Researcher: The target is D-dopachrome decarboxylase from lampreys, and the binder is a helical minibinder of 81 residues.

Target: MPFIEIATNLKPETFTESLLKKFAAEAAVALSKPPERINIAVHAGQLLYQALSSAPCVHVKVSAIAVVGSAEQNREHSARLTDFLSTELGLPKDRILLTFHPLESWQVGKMGTVMTFL

Starting binder: SAEAEFDRLGFLLDLAQEHLAKGEPERFARVFERVLAQLERAEATGRPVAASYRRVARQTIREFVGRHRSNASPAQLRFAQ

Structure prediction before any mutation:
């Protein structure tokens, strides 16, 4: 059950449903998860400052069970997701930053319980 | 419901991937038997989304077999092919 949070100073209009569907498909490949289980939240129009600049940028938090737990895994995720975002948003790769957050099943709530007990 | 079958399958896949990441091959093998049974139920719904779950299941078991072949059941080995 991946959770992807995007913070950006790009305008909300940039993040169409078509783009989100494409991003979910790309993230599903990257994370080895069904695309139907990718959850995306976009915080657009934010005040962001990166490398002493407010030029267009994107900061991505990727939280998932099992698949973001090593440098080797995350290097591949970073490469794939950075390439996708750079292409789709027209951003230089150095304006895209990612963090990876391993989750345990007990840390994920759904249906009034945690994934451990579903 | 079909939604419940896919939710249960998604849980089992996440749990299996967790056991693989933690180096718990005996627990992985037990959970993956449930993955296979639940995948059959999910596929019986006739929903095209089942193909996505089958693909993830196959990727997961192939990684397991590559690292822990002796813990895989015959059914798991067949599914990995």
């Amino acid at each position: 059950m991946p959770f992807i949070e995007i913070a950006t100073n790009l305008k909300p209009e940039t993040f169409t449903e078509s783009l989100l569907k494409k991003f979910a498909a790309e993230a599903a490949v990257a994370l080895s998860k069904p695309p139907e289980r990718i959850n995306i939240a976009v915080h657009a129009g934010q005040l962001l400052y990166q490398a002493l600049s407010s030029a267009p940028c994107v900061h991505v938090k990727v939280s998932a069970i099992a698949v973001v737990g090593s440098a080797e895994q995350n290097r591949e995720h970073s490469a794939r997701l950075t390439d996708f975002l750079s292409t789709e948003l027209g951003l230089p790769k150095d304006r895209i930053l990612l963090t990876f957050h391993p989750l345990e099943s007990w840390q994920v709530g759904k249906m009034g319980t945690v994934m451990t007990f579903l | 419901s079909a939604e419940a079958e896919f939710d249960r399958l998604g849980f089992l896949l996440d749990l299996a991937q967790e056991h693989l990441a933690k180096g718990e091959p005996e627990r992985f093998a037990r959970v993956f038997e449930r993955v296979l049974a639940q995948l059959e139920r999910a596929e019986a719904t006739g929903r095209p989304v089942a193909a996505s779950y089958r693909r993830v299941a196959r990727q997961t078991i192939r990684e397991f077999v590559g690292r822990h072949r002796s813990n895989a059941s015959p059914a798991q080995l067949r599914f990995a092919q």

Where does it sit?

Modeller: Its first and third helices cover a site that includes target Met1, the stretch from Ser32 to Arg37, Ile65, Ala66, and residues from Glu104 to Leu118. All structures and binding outcomes here are computed, not measured.

Researcher: Does Q59E, in binder helix 3, improve or worsen binding?

Modeller: It improves predicted binding. Gln59 only grazes target Ser32, whereas glutamate hydrogen-bonds to it, plausibly because a carboxylate is a stronger acceptor. This variant becomes the parent.

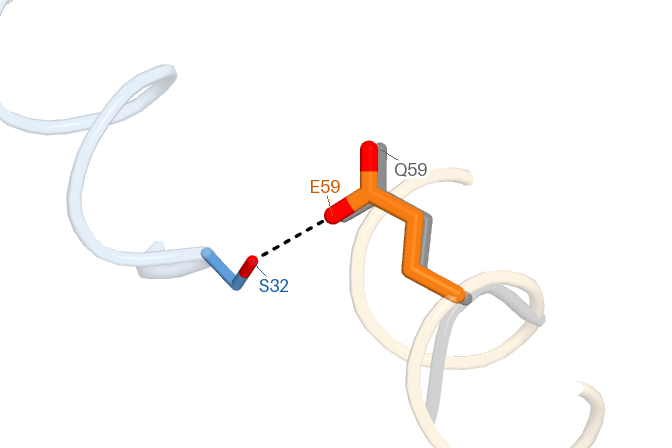
Q59E beside target Ser32, with the old side chain gray, the new one orange and target residues blue. In every panel, a dashed line is a polar contact in that particular model; a bond that most other predictions lack is treated as absent in the text.

Researcher: How does A51G, in the same helix, alter the interaction?

Modeller: The modelled interaction is essentially unaltered. Neither alanine nor glycine keeps steady contact with the target, and the parent stays.

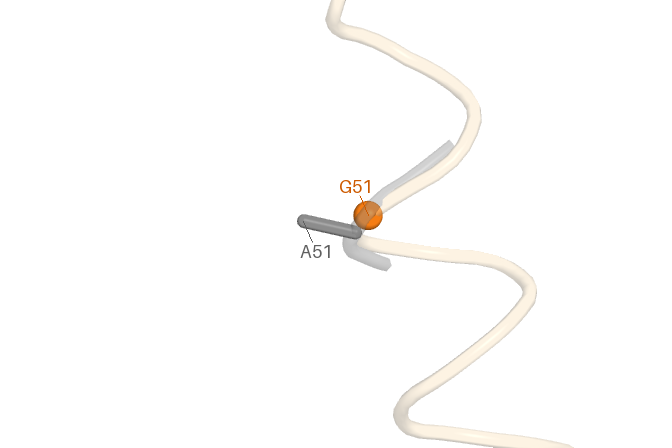
A51G, with no target residue near enough to draw.

Researcher: Would S52M disrupt binding?

Modeller: No, predicted binding looks undisturbed. Serine and methionine both rest against target Pro35. Binder Tyr53 gains a hydrogen bond to target Glu36, without evident benefit, so Ser52 stays.

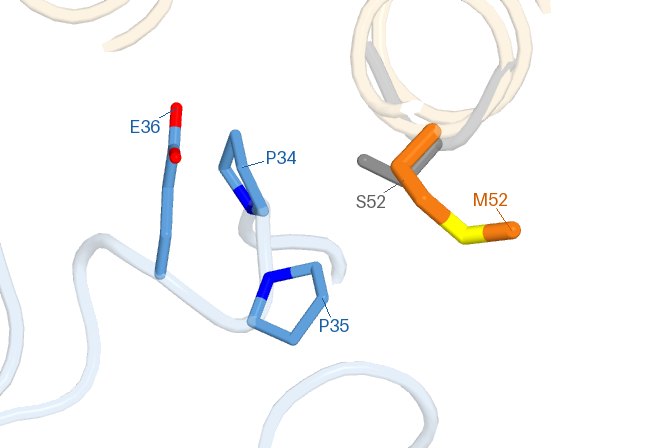
S52M with target Pro34, Pro35 and Glu36.

Researcher: Does binding rise after G10E, in helix 1?

Modeller: No, it is predicted to fall. Gly10 just brushes target Arg37. Glutamate forms a salt bridge with it, hydrogen-bonds to the target's Met1 backbone and packs against its Met115. But binder Asp14 loses its own bonds to Met1 and Arg37, so the newcomer seems to displace a useful neighbour.

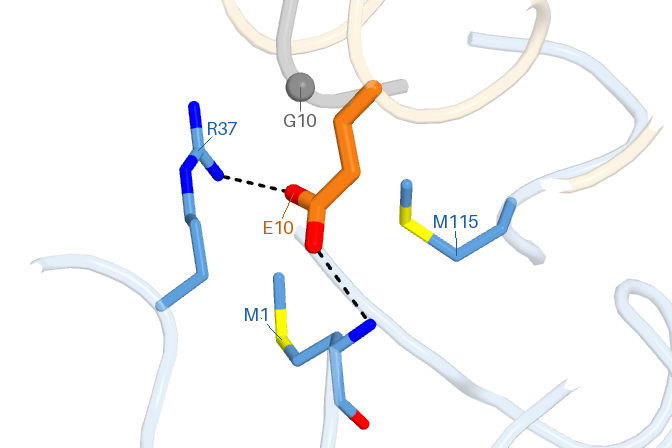
G10E with target Met1, Arg37 and Met115.

Researcher: Should Q17E count as a gain-of-binding variant?

Modeller: No, it loses a great deal of predicted binding. Gln17, in helix 1, hydrogen-bonds to target Lys33 and the backbone of target Ser32. Glutamate trades this for a salt bridge to Lys33. It probably misses the amide, which can donate a hydrogen bond to a backbone carbonyl.

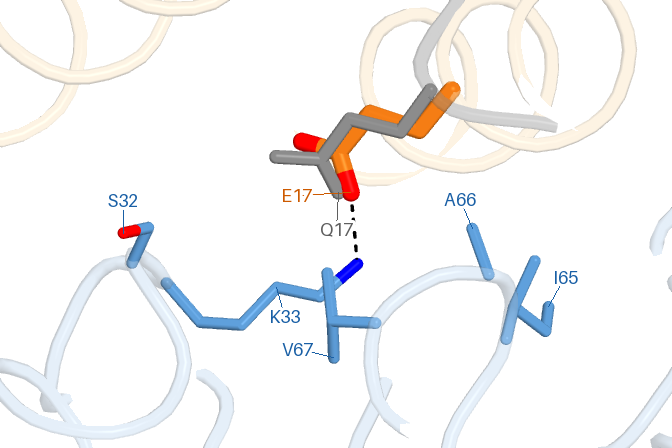
Q17E with target Ser32, Lys33, Ile65, Ala66 and Val67.

Researcher: Is G10D harmful or helpful?

Modeller: Very harmful, in the prediction. Aspartate presses on target Arg37, which glycine hardly reaches, but forms no salt bridge, and binder Asp14 again loses its bonds to target Met1 and Arg37. Both acids appear to intrude on Asp14, the shorter giving less in return.

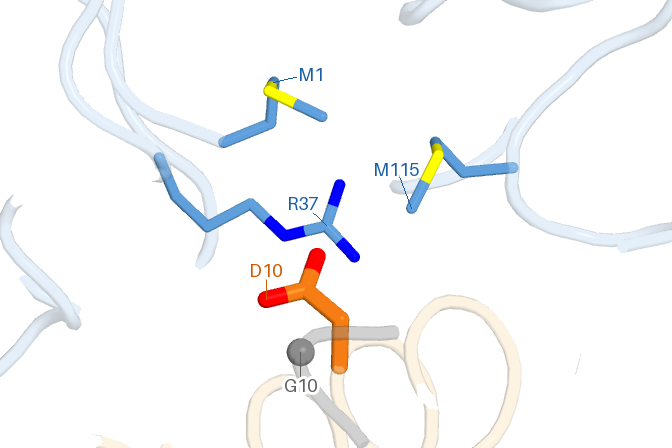
G10D with target Met1, Arg37 and Met115.

Researcher: Can you tell me whether Y53D improves or worsens binding?

Modeller: It worsens modelled binding sharply. The tyrosine ring, on helix 3, lies against target Pro34 and Arg37. Aspartate swaps that packing for a salt bridge to Arg37, while binder Asp14 loses its own bridge there and binder Glu59 lets go of target Ser32. Charge seems a poor replacement for the ring's broad surface.

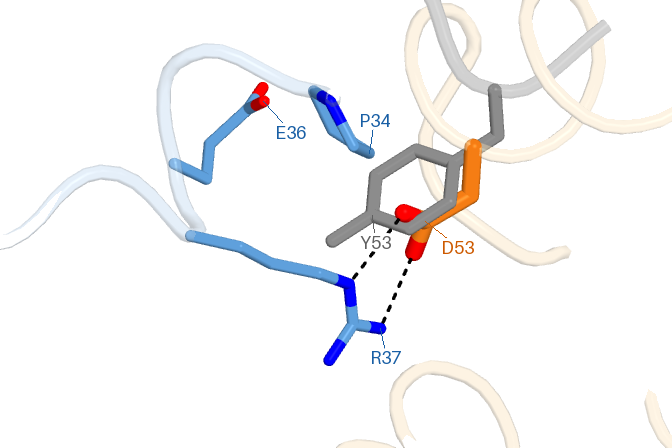
Y53D with target Pro34, Glu36 and Arg37.

Researcher: How does D14Y change the interaction?

Modeller: The predicted interaction is greatly diminished. Asp14, in helix 1, bridges target Lys33 and Arg37, hydrogen-bonds to the target's Met1 backbone and touches its Ile65. The tyrosine variant cannot be placed reliably, so its contacts are unknown. Presumably a bulky, neutral ring is ill suited to this positively charged spot.

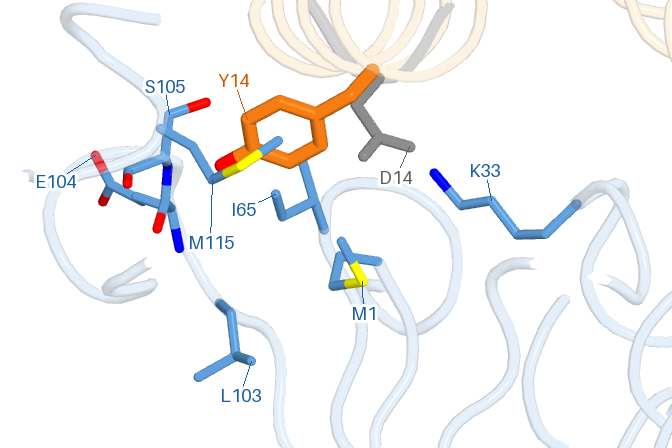
D14Y laid onto the parent's pose, with target Met1, Lys33, Ile65, Leu103, Glu104, Ser105 and Met115.

Researcher: Would A37P, in binder helix 2, disrupt binding?

Modeller: No, it enhances predicted binding and is carried forward. Neither residue has lasting contact with the target. Elsewhere, binder Tyr53 gains a hydrogen bond to target Glu36, and binder Arg55 one to the target's Lys33 backbone. Proline may shift how the helices sit, but its own contacts explain nothing.

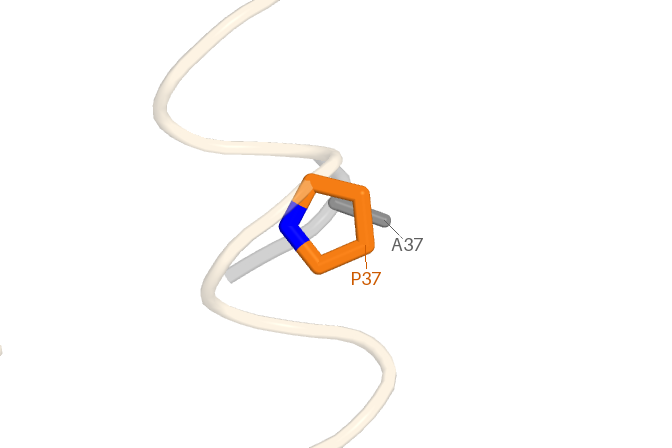
A37P, with no target residue within drawing range.

Researcher: Does binding rise with E18D?

Modeller: No, the computed binding falls. Glu18, in helix 1, packs against target Ile65 and hydrogen-bonds to both the backbone and side chain of target Ser105. Aspartate, apparently too short, loses these yet remains near the like charge of target Glu104.

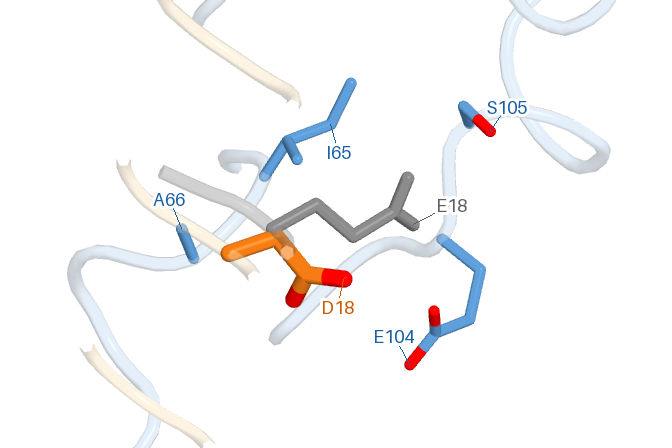
E18D with target Ile65, Ala66, Glu104 and Ser105.

Researcher: Should F11N, also in helix 1, be considered a gain-of-binding variant?

Modeller: Yes, it gains predicted binding and becomes the parent. Like phenylalanine, asparagine packs against target Met115 and Leu118, and it adds hydrogen bonds to target Arg37 and Lys110. The backbone of binder Gly10 now bonds to Arg37 too. Either the smaller size or the polarity could be responsible.

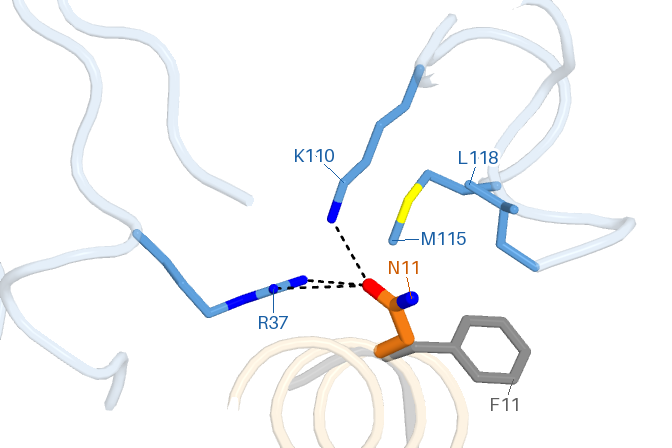
F11N with target Arg37, Lys110, Met115 and Leu118.

Researcher: Is Q17V harmful or helpful?

Modeller: Strongly harmful, by prediction. Valine touches target Ala66, but its nonpolar side chain cannot make glutamine's hydrogen bonds to target Ser32 and Lys33, which likely accounts for the loss.

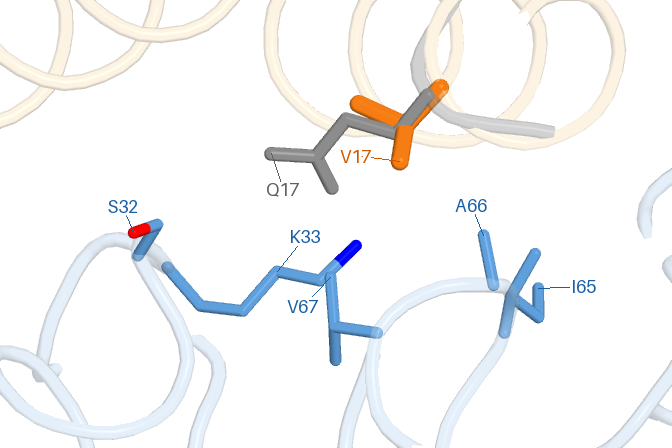
Q17V with target Ser32, Lys33, Ile65, Ala66 and Val67.

Researcher: Does A21I improve or worsen binding?

Modeller: It is expected to worsen it. Alanine and isoleucine both meet target Ala66 from helix 1, so the bulk adds no new partner, and the bond from binder Gly10 to target Arg37 disappears. The larger side chain may nudge the helix outward.

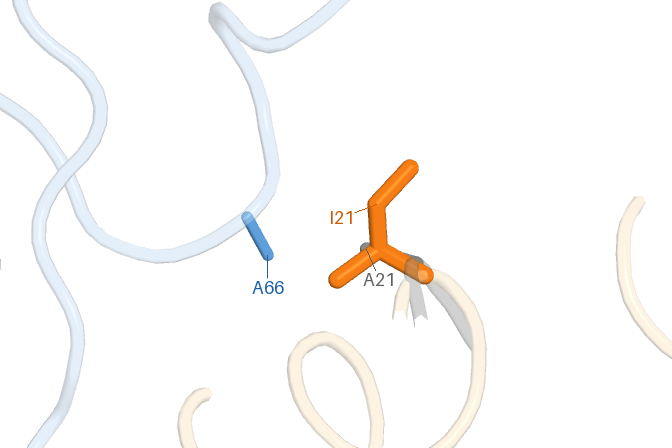
A21I beside target Ala66.

Researcher: How does Q17N alter the interaction?

Modeller: The modelled interaction is severely diminished. Asparagine keeps the amide but is a carbon shorter, and merely skims target Lys33 and Ala66 without glutamine's hydrogen bonds. Taken with glutamate and valine, this suggests the position needs both the amide and the reach.

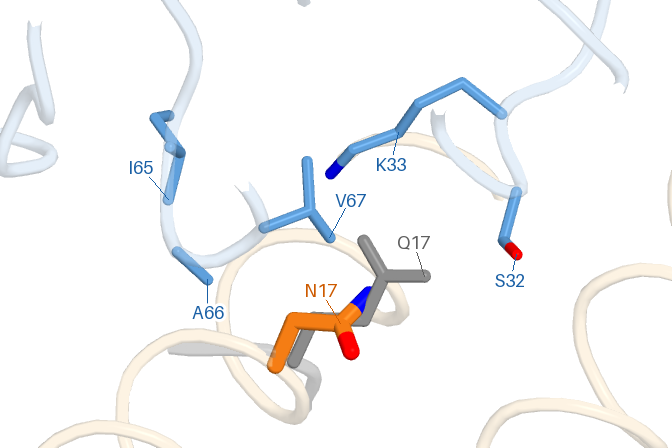
Q17N with target Ser32, Lys33, Ile65, Ala66 and Val67.

Researcher: Would N11I disrupt binding?

Modeller: No, binding looks undisturbed in the prediction, and Asn11 stays. Isoleucine keeps the packing on target Met115 and Leu118 but drops the hydrogen bonds to target Arg37 and Lys110. Binder Gly10 and Asp14 also lose their bonds to Arg37. So asparagine's advantage over phenylalanine may owe more to size than polarity, and Asp14's bridge to Arg37 looks dispensable, at least here.

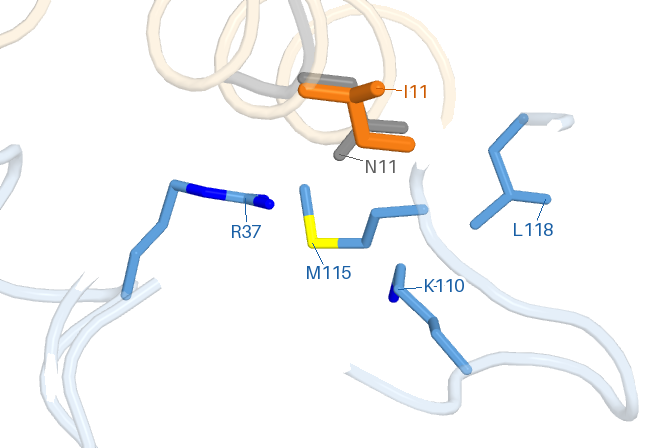
N11I with target Arg37, Lys110, Met115 and Leu118.

Researcher: Does binding rise after F6L?

Modeller: No, predicted binding stays flat, and the parent stands. Both side chains sit on helix 1 at the edge of the interface, scarcely reaching target Glu36.

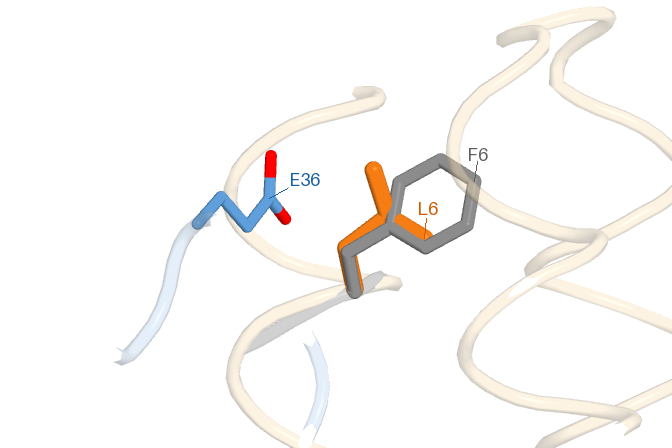
F6L beside target Glu36.

Researcher: Which design comes out best overall?

Modeller: The one carrying F11N/A37P/Q59E. It is predicted to bind far better than the starting design, with a confidently modelled interface.

Its sequence: SAEAEFDRLGNLLDLAQEHLAKGEPERFARVFERVLPQLERAEATGRPVAASYRRVARETIREFVGRHRSNASPAQLRFAQ

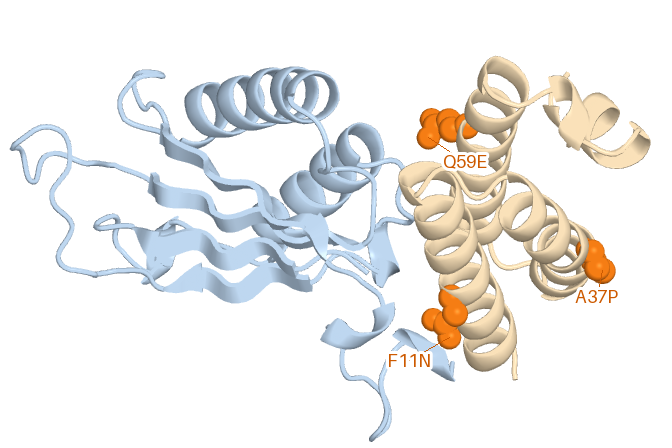
The whole complex, with the target pale blue, the binder pale orange and the side chains that differ from the start as orange spheres.

Researcher: What does this target want from a binder?

Modeller: On helix 1, the predictions favor a small acid at 14, facing target Met1, Lys33 and Arg37; glutamine at 17 for target Ser32 and Lys33; and glutamate at 18, long enough to reach target Ser105. They prefer glycine to an acid at 10, alanine to isoleucine at 21, and a modest side chain, polar or not, at 11 against target Met115 and Leu118.

On helix 3, they favor tyrosine at 53 over target Pro34 and Arg37, and glutamate at 59 for target Ser32. Proline at binder position 37 seems to help indirectly, while 6, 51 and 52 tolerate the substitutions tried.

They argue against shortening residues 17 or 18, adding bulk at 14 or 21, and adding acids at 10, 17 or 53 just because a positive charge is nearby. On this target, a new salt bridge can come at the cost of contacts that appear to matter more.